Q: A glutamate on a helix of Selenoprotein O sits among the heavy-chain loops of an antibody Fv, paired with an arginine. What does the surface around it want from a binder?

The target sequence is: MGAKLGLFNEEEQDEALIYELLDLMEKYRADYTNTFRALTINKLENMALFESNEFQEWDGKWQARLNHQKQSKTEVLQLMKVSNPSVIPRNHRVEEALEAAEKGDLSVMEKLLKVLADPYAYVPEQEDYCSLPEPTDRPYRTFCGT

The starting Fv is: VH: EVQLQQSGPELVKPGASVKMSCKASGYNFEKSNLHWVKQKPGQGLEWIGYISLYNDEIKYNEKFKGKATLTSDKSSSTAYMELSSLTSEDSAVYYCARLGLFGYWGQGTLVTVSA VL: DIVMTQSPATLSVTPGDRVSLSCRASQSVDNLLHWYRQKSHESPRLLIKYANQLASGIPSRFSGSGSGSDFTLSINSVEPEDVGVYYCQNLNSDRVTFGSGTKLEIK

Predicted complex (target, then binder):
């Protein structure tokens, strides 16, 4: 869990820092993967969590903790990129790909598979696949074969 | 582009009320907090409060409780601030802003309370 | 409540000078201290976040230092475009507080 925040060497306050973030993520119903992706690439936008004063207080503690350790911003970024996937398989996108294939358009599935080939790549093509389902989407189904 | 477009200047009488607007574009208004800040001519910045468009939470600087009322219309991406019981001390420019990490400010609304 | 006092109130300088602006909080704000510049007839613009982190698009001649209750904004080599009023700002879960401001002028 510390690696997802770029923390090297355990320090006494690290556990509290981690749990504070998880509590805020629950309060603001923040998507787990998208939250850590945003922290990794420093694009803190389009989420209620990042707009909150509570998060900004937490972020200050996180920045202070990062300044306390010896590692550079580059080392922190690298640790976070290997610890936090940029994208994960999402059922609504898998369902979109299957529906398009049913209509004879395989390009949607091919693009999805290409994007998921390296979930830790952090390439621009992966950004579209971070989106969350609309509240009125069809019931959840796993992409589970035979 | 993120934009916060505020309503035009107001000239008002003492004891009256004024309601100003802040229209947002270029970002997800419904997942944001919007702050209001007062600046009297030639003076510094004073925080009034914020409204959370995500959960409708409102917090006020104690100094402005009873003076300022924050509301919003999510369908038009517009936030409002109403100032009541106006006095000369309320003559100022009023900004709406996304503070902290974002740093985006509206252009300000000048309120002048007549003598 | 937290009170943030900036000094000097006005600072007159020559282009190329190195300058330092001070912000003192009445109690510790840890690193939750941000710096803004407001040019004449403009809205404030974020310069520094968390005491020492340069905001996006801000020239490298700006820097910040300090923690707790004493903070400094430094401009390595002042340019004519740096004229304006500089504010420090604290933000926490309950409120936002601005400092008193420092007006930077060119001689």
């Amino acid at each position: 869990m510390g690696a997802k925040l770029g923390l090297f060497n355990e320090e006494e306050q690290d556990e509290a820092l981690i749990y504070e973030l998880l509590d805020l993520m629950e309060k603001y119903r923040a998507d787990y993967t998208n939250t850590f992706r945003a922290l990794t690439i420093n694009k803190l936008e389009n989420m209620a969590l990042f707009e909150s004063n509570e998060f900004q207080e937490w972020d200050g503690k996180w920045q202070a903790r990062l300044n306390h350790q010896k590692q550079s911003k580059t080392e922190v970024l690298q640790l976070m990129k290997v610890s936090n996937p940029s994208v994960i398989p999402r059922n609504h996108r898998v369902e979109e790909a299957l529906e398009a294939a049913e209509k004879g358009d395989l390009s949607v599935m091919e693009k999805l598979l290409k994007v998921l080939a390296d979930p830790y790549a952090y390439v621009p093509e992966q950004e579209d696949y971070c989106s969350l389902p609309e509240p009125t989407d069809r019931p959840y189904r796993t992409f589970c074969g035979t | 582009e993120v934009q916060l477009q505020q309503s035009g200047p107001e000239l008002v009488k003492p004891g009256a009320s004024v309601k100003m607007s802040c229209k947002a574009s270029g970002y997800n208004f419904e997942k944001s907090n919007l702050h209001w800040v007062k600046q009297k001519p030639g003076q510094g910045l004073e925080w009034i409060g914020y409204i959370s468009l995500y959960n409708d939470e409102i917090k006020y600087n104690e100094k402005f409780k009873g003076k300022a009322t924050l509301t919003s219309d999510k369908s038009s991406s517009t936030a409002y601030m109403e100032l009541s019981s106006l006095t000369s001390e309320d003559s100022a420019v009023y900004y709406c802003a996304r503070l902290g990490l974002f740093g985006y400010w509206g252009q300000g609304t000048l309120v002048t309370v007549s003598a | 409540d937290i009170v943030m006092t900036q000094s000097p109130a006005t600072l007159s300088v020559t282009p190329g000078d190195r300058v330092s602006l001070s912000c003192r909080a009445s109690q510790s704000v840890d690193n939750l201290l941000h710096w803004y510049r407001q040019k004449s007839h403009e809205s404030p613009r974020l310069l520094i976040k968390y005491a020492n982190q340069l905001a996006s698009g801000i020239p490298s001649r700006f820097s910040g230092s300090g923690s707790g209750s004493d903070f400094t904004l430094s401009i390595n080599s002042v340019e004519p475009e740096d004229v304006g009023v500089y504010y420090c700002q604290n933000l926490n879960s309950d409120r936002v507080t601005f400092g008193s401001g420092t007006k930077l002028e060119i001689k």

A: Every effect described here rests on a model's assessment of the interface, so structures and outcomes alike are computed, not measured. HC and LC mark the binder's heavy and light chains, and numbering runs sequentially along each chain. The parent is the best design so far.

That glutamate is target Glu51, and its partner is HC Arg98. The heavy chain also covers target Tyr28 and Ala48, while the light chain lies along the helical stretch from target Asn53 to Gln63.

Q: What happens with LC Tyr50 to His together with LC Leu91 to Ile?

A: The variant comes out behind in the prediction, and the parent stays. LC Tyr50, in CDR-L2, hydrogen bonds to target Asp59 and the backbone of Gln56, and lies against Gly60 and Gln63. LC Leu91, in CDR-L3, rests on target Asn53 and Gln56. The variant cannot be placed reliably, so its contacts are unknown. Histidine may be too short to replace the tyrosine's bonds, but either substitution could be responsible.

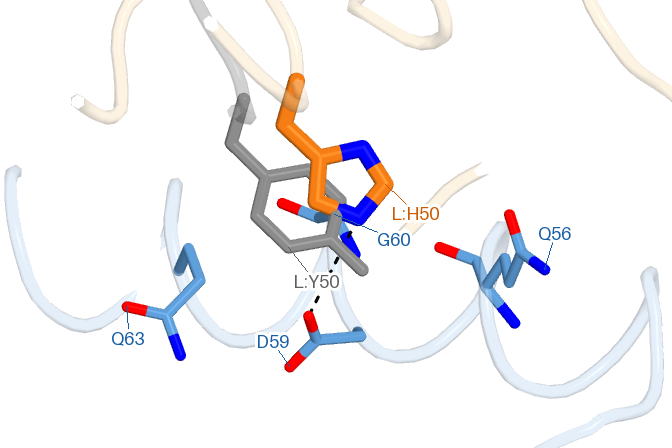
LC Tyr50 to His, with the old side chain in gray, the new one in orange, and target Gln56, Asp59, Gly60 and Gln63 in blue. Throughout, dashed lines are the polar contacts of just the one model drawn; the text counts only contacts that most of the models share.

Q: What about HC Gly100 to Thr, in CDR-H3?

A: The predicted effect is positive, and this variant becomes the parent. The glycine only grazes target Gln56, whereas threonine sits against both Glu51 and Gln56. A small polar side chain probably fills empty space while suiting these polar neighbours.

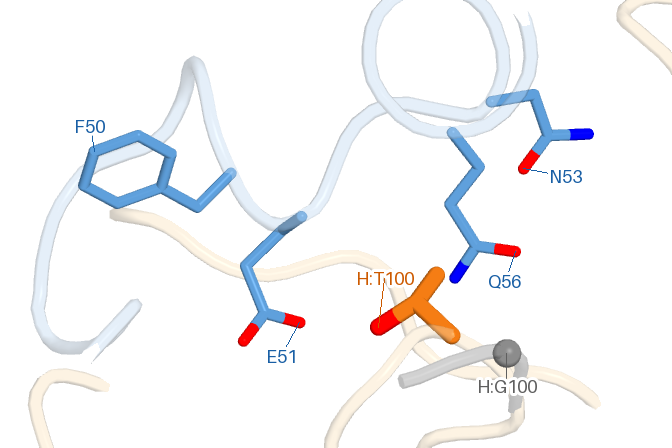
HC Gly100 to Thr, beside target Phe50, Glu51, Asn53 and Gln56.

Q: And LC Leu32 to Val, in CDR-L1?

A: It comes out about level in the prediction, so leucine stays. Leucine leans on target Glu57, while the shorter valine just brushes Gln56, Glu57 and Gly60. Elsewhere, HC Glu57 gains a salt bridge to target Lys27 but nears the like charge of target Glu54, and HC Asn33 loses its bond to the backbone of target Glu51. The gains and losses may cancel.

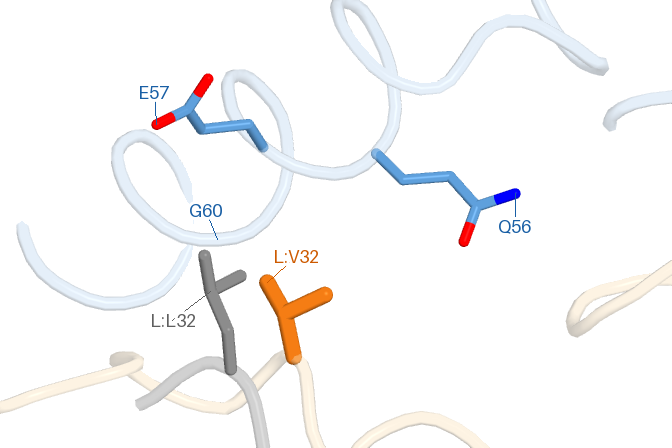
LC Leu32 to Val, with target Gln56, Glu57 and Gly60.

Q: How does HC Phe102 to Asn fare alongside LC Asn31 to Ala?

A: The pair is predicted to stabilize the complex, and both are carried forward. In CDR-H3, HC Phe102 lies against target Leu44, Glu45 and Glu51, whereas the asparagine finds no lasting partner. In CDR-L1, LC Asn31 bonds to the backbone of target Gly60. Alanine bonds there through its own backbone and nestles against target Gln63 and Ala64.

HC Leu99 also gains a backbone hydrogen bond to target Gln56, while LC Tyr50 loses its bond to that residue's backbone. The small alanine may let its loop approach the helix, though neither substitution is tested alone.

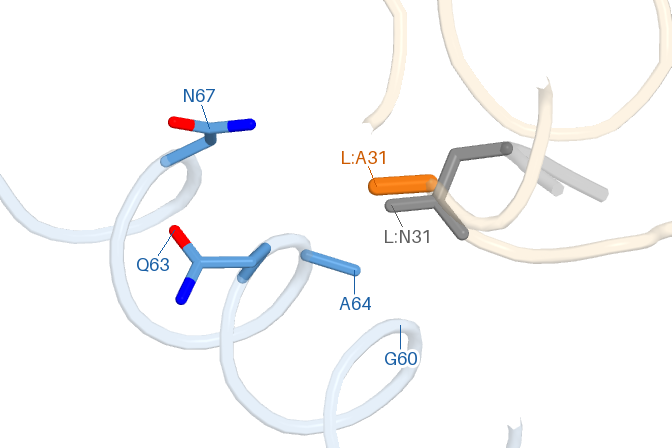
LC Asn31 to Ala, facing target Gly60, Gln63, Ala64 and Asn67.

Q: What does LC Leu91 to Phe do?

A: Its predicted effect is negative, so the parent keeps leucine. Both side chains contact target Asn53 and Gln56. With phenylalanine, however, target Gln56 loses hydrogen bonds to LC His34 and the HC Leu99 backbone, and gains one to LC Tyr50. The larger ring seems to disturb the arrangement around that glutamine.

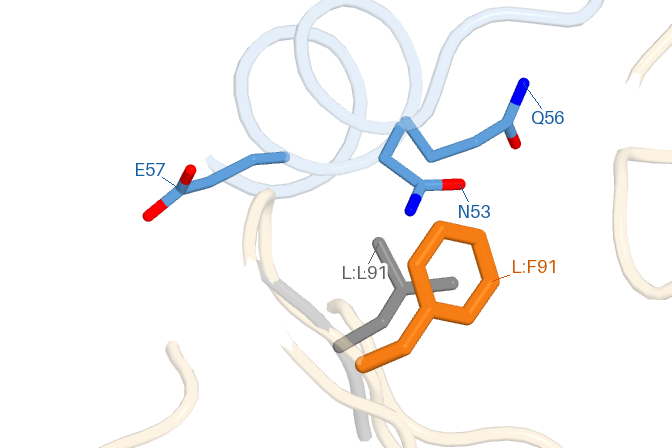
LC Leu91 to Phe, near target Asn53, Gln56 and Glu57.

Q: Suppose HC Lys31 to Leu and HC Ser32 to Asn come with LC His34 to Ser and LC Gln53 to Tyr?

A: That variant falls far behind in the prediction and is dropped. In the parent's CDR-H1, HC Lys31 touches target Ala48 and HC Ser32 touches target Glu51. LC His34 and LC Gln53 hydrogen bond to target Gln56 and Gln63, respectively. No dependable arrangement emerges for the variant. Disrupting those polar contacts is a plausible cause, but the blame cannot be divided.

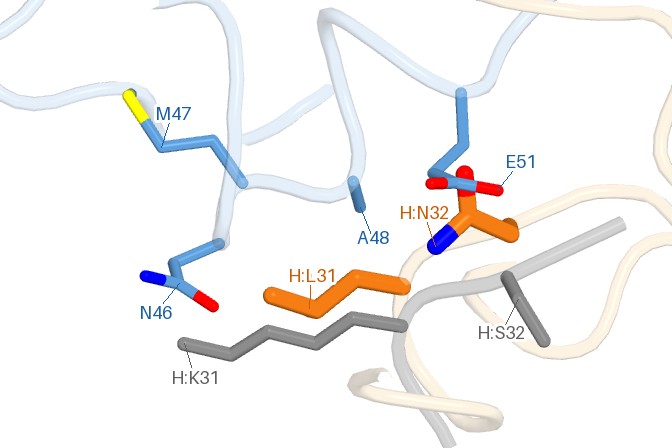
HC Lys31 to Leu and HC Ser32 to Asn, laid onto the parent's pose beside target Asn46, Met47, Ala48 and Glu51.

Q: What about HC Tyr54 to Leu, in CDR-H2?

A: Leucine comes out ahead in the prediction and joins the parent. It gives up the tyrosine's hydrogen bond to the backbone of target Tyr28 but still lies against Tyr28 and Ala48, suggesting that nonpolar contact is what matters here. Elsewhere, HC Asn33 gains a hydrogen bond to target Asn53 and HC Thr100 gains one to target Glu51, while the LC Asn92 backbone lets go of target Asn53. Some of the benefit may come from this resettling.

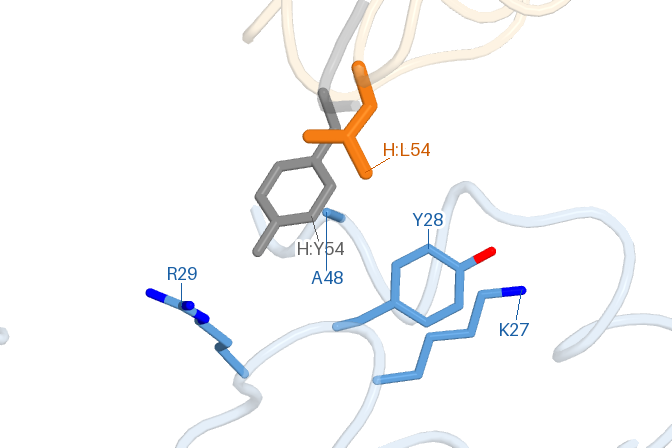
HC Tyr54 to Leu, with target Lys27, Tyr28, Arg29 and Ala48.

Q: And HC Lys31 to Phe, HC Leu99 to Asn, HC Thr100 to Gly and HC Leu101 to Pro together?

A: They are predicted to destabilize the complex greatly, and none is kept. Besides the HC Lys31 contact with target Ala48, they alter a CDR-H3 stretch that meets target Gln56, Glu51 and Leu44. The variant's position on the target is uncertain. Glycine removes the threonine that helps on its own, and proline could distort the loop, but the individual effects are unresolved.

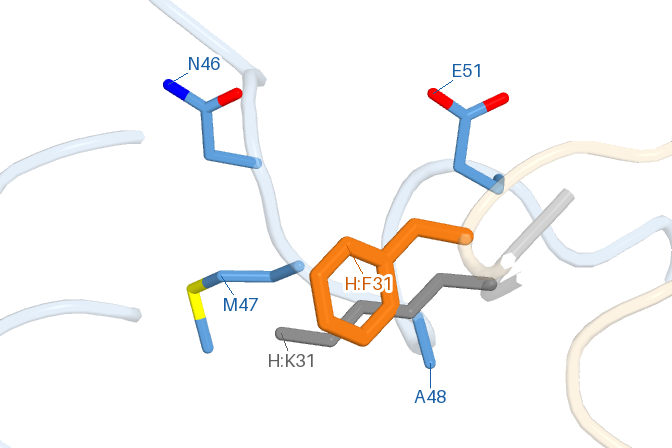
HC Lys31 to Phe, laid onto the parent's pose near target Asn46, Met47, Ala48 and Glu51.

Q: What does HC Leu101 to Thr do by itself?

A: The predicted effect is strongly negative, and leucine stays. In the parent it rests against Leu44, in a target loop, while the threonine variant has no trustworthy placement. Threonine is shorter and more polar, so it probably cannot maintain that hydrophobic contact.

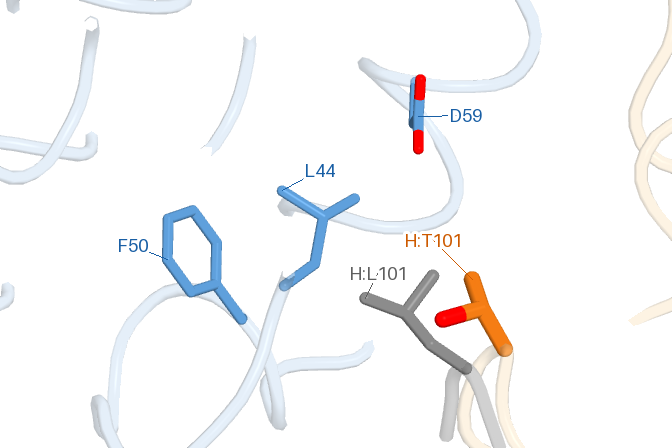
HC Leu101 to Thr, with target Leu44, Phe50 and Asp59.

Q: How about HC Arg98 to Lys with LC Asp30 to Trp, LC Gln53 to Asn and LC Asn92 to His?

A: This set comes out ahead in the prediction and becomes the parent. HC Lys98 preserves the salt bridge to target Glu51. In CDR-L1, LC Trp30 covers target Lys61 and Ala64, where aspartate reaches only Lys61. In CDR-L2, LC Asn53 hydrogen bonds to target Lys73, replacing the glutamine's bond to target Gln63. LC position 92 hardly meets target Glu57 before or after.

HC Lys31 also gains a bond to the backbone of target Asn46, and HC Tyr50 gains one to target Asn53, while the LC Asp94 backbone loses one to target Glu57. Tryptophan's broad face may help, but the credit belongs to the set.

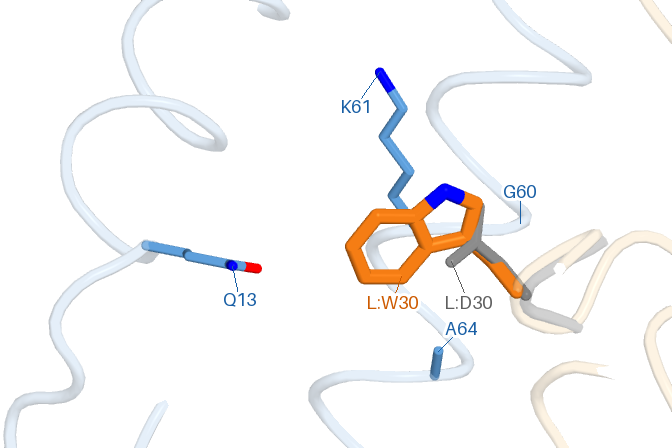
LC Asp30 to Trp, beside target Gln13, Gly60, Lys61 and Ala64.

Q: What follows from HC Lys31 to Gly, HC Leu54 to Phe, LC Ala31 to Leu and LC Leu91 to Phe?

A: The prediction puts this variant far behind, leaving the parent unchanged. The parent's heavy-chain pair contacts target Asn46, Ala48 and Tyr28, and the variant yields no reliable contacts to compare. LC Ala31 sits backbone to backbone with target Gly60, where leucine may be too bulky. LC Phe91 is already unfavorable alone and may contribute again.

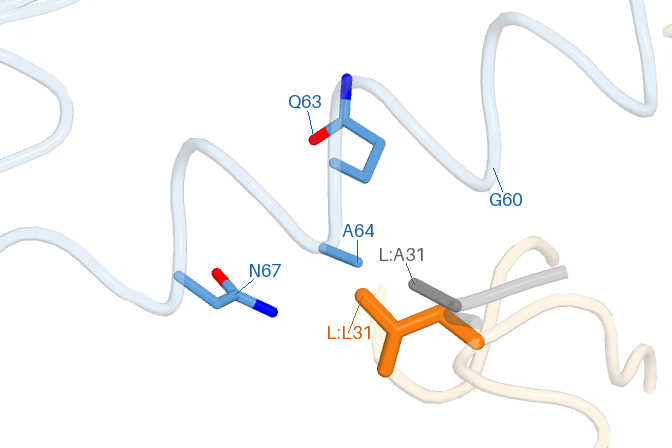
LC Ala31 to Leu, facing target Gly60, Gln63, Ala64 and Asn67.

Q: And HC Thr100 to Gly with LC Asn53 to Gln, LC Leu91 to Pro and LC Asp94 to Asn?

A: The predicted effect is large and negative, so none carries forward. Glycine loses the threonine's hold on target Glu51. Proline keeps target Gln56 but leaves target Asn53, and LC Gln53 swaps target Lys73 for Gln63. LC Asn94 removes a like charge near target Glu57 but also loses the aspartate's hydrogen bond to target Asn53. HC Asn33 and HC Tyr50 lose theirs to the same residue. The weakened network around target Glu51 and Asn53 is a likely explanation.

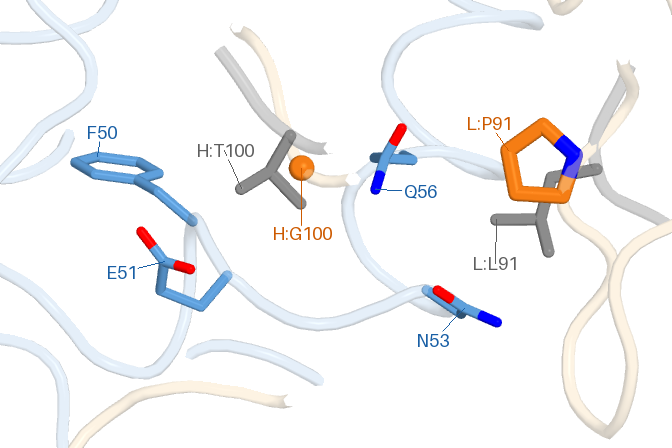
LC Leu91 to Pro and HC Thr100 to Gly, with target Phe50, Glu51, Asn53 and Gln56.

Q: What about LC Leu32 to Phe?

A: It is predicted to destabilize the complex severely, and the parent stands. Leucine fits against target Gln56 and Glu57, but with phenylalanine the model settles on no clear binding mode. Since the smaller valine is tolerated in an earlier parent, the ring probably exceeds the available room.

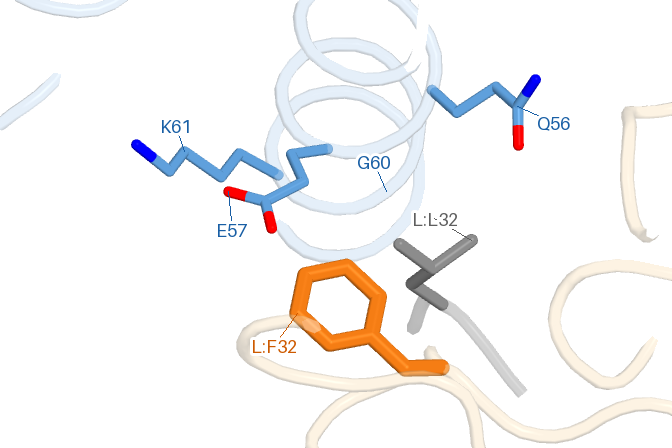
LC Leu32 to Phe, near target Gln56, Glu57, Gly60 and Lys61.

Q: And HC Ser32 to Asp with LC Leu32 to Met?

A: This pair comes out far behind in the prediction and is not kept. HC Ser32 touches target Glu51, so aspartate there could be repelled. Methionine may also fit target Gln56 and Glu57 less well than leucine. Without a credible structure for the variant, or either substitution alone, both explanations remain tentative.

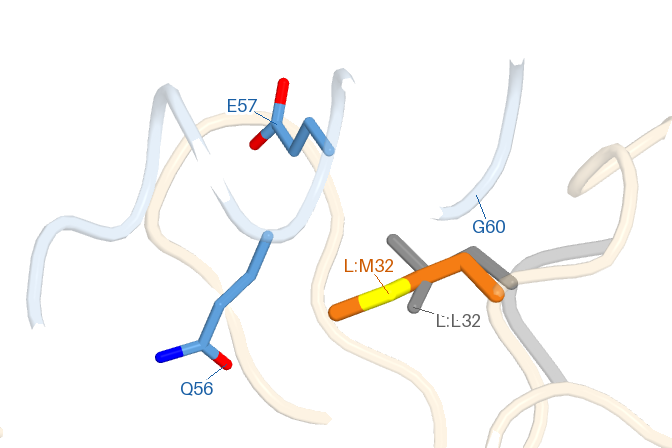
LC Leu32 to Met, with target Gln56, Glu57 and Gly60.

Q: Which design is best overall?

A: The current parent, which comes out far ahead of the start in the prediction and has a confidently modelled interface. It carries HC Leu54, Lys98, Thr100 and Asn102, with LC Trp30, Ala31, Asn53 and His92.

Its sequence is: VH: EVQLQQSGPELVKPGASVKMSCKASGYNFEKSNLHWVKQKPGQGLEWIGYISLLNDEIKYNEKFKGKATLTSDKSSSTAYMELSSLTSEDSAVYYCAKLTLNGYWGQGTLVTVSA VL: DIVMTQSPATLSVTPGDRVSLSCRASQSVWALLHWYRQKSHESPRLLIKYANNLASGIPSRFSGSGSGSDFTLSINSVEPEDVGVYYCQNLHSDRVTFGSGTKLEIK

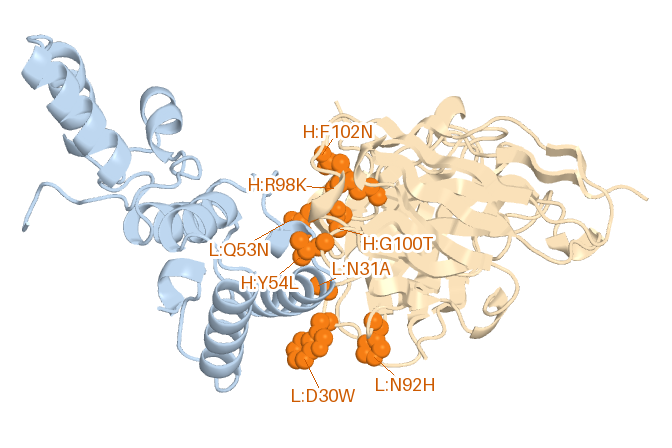
The whole final complex, with the target in pale blue, the binder in pale orange and side chains that differ from the start as orange spheres.

Q: So what does this target want from a binder?

A: The predictions favor a polar centre with well-fitted nonpolar contacts around it. Target Glu51 takes a positive charge at HC 98, threonine at HC 100 and a small neutral neighbour at HC 32. Target Asn53 takes hydrogen bonds from HC Asn33, HC Tyr50 and LC Asp94.

Single substitutions support leucine at HC 54 against target Tyr28 and Ala48, at HC 101 against target Leu44, and at LC 91 against target Asn53 and Gln56. Further along the target, the favored design has a broad LC Trp30, a small LC Ala31, and hydrogen bonding from LC Tyr50 and LC Asn53, although that evidence comes from combined substitutions.

The predictions disfavor phenylalanine at LC 32 or LC 91, threonine at HC 101 and glycine at HC 100. Less certainly, they argue against bulk at LC 31 and a negative charge beside target Glu51.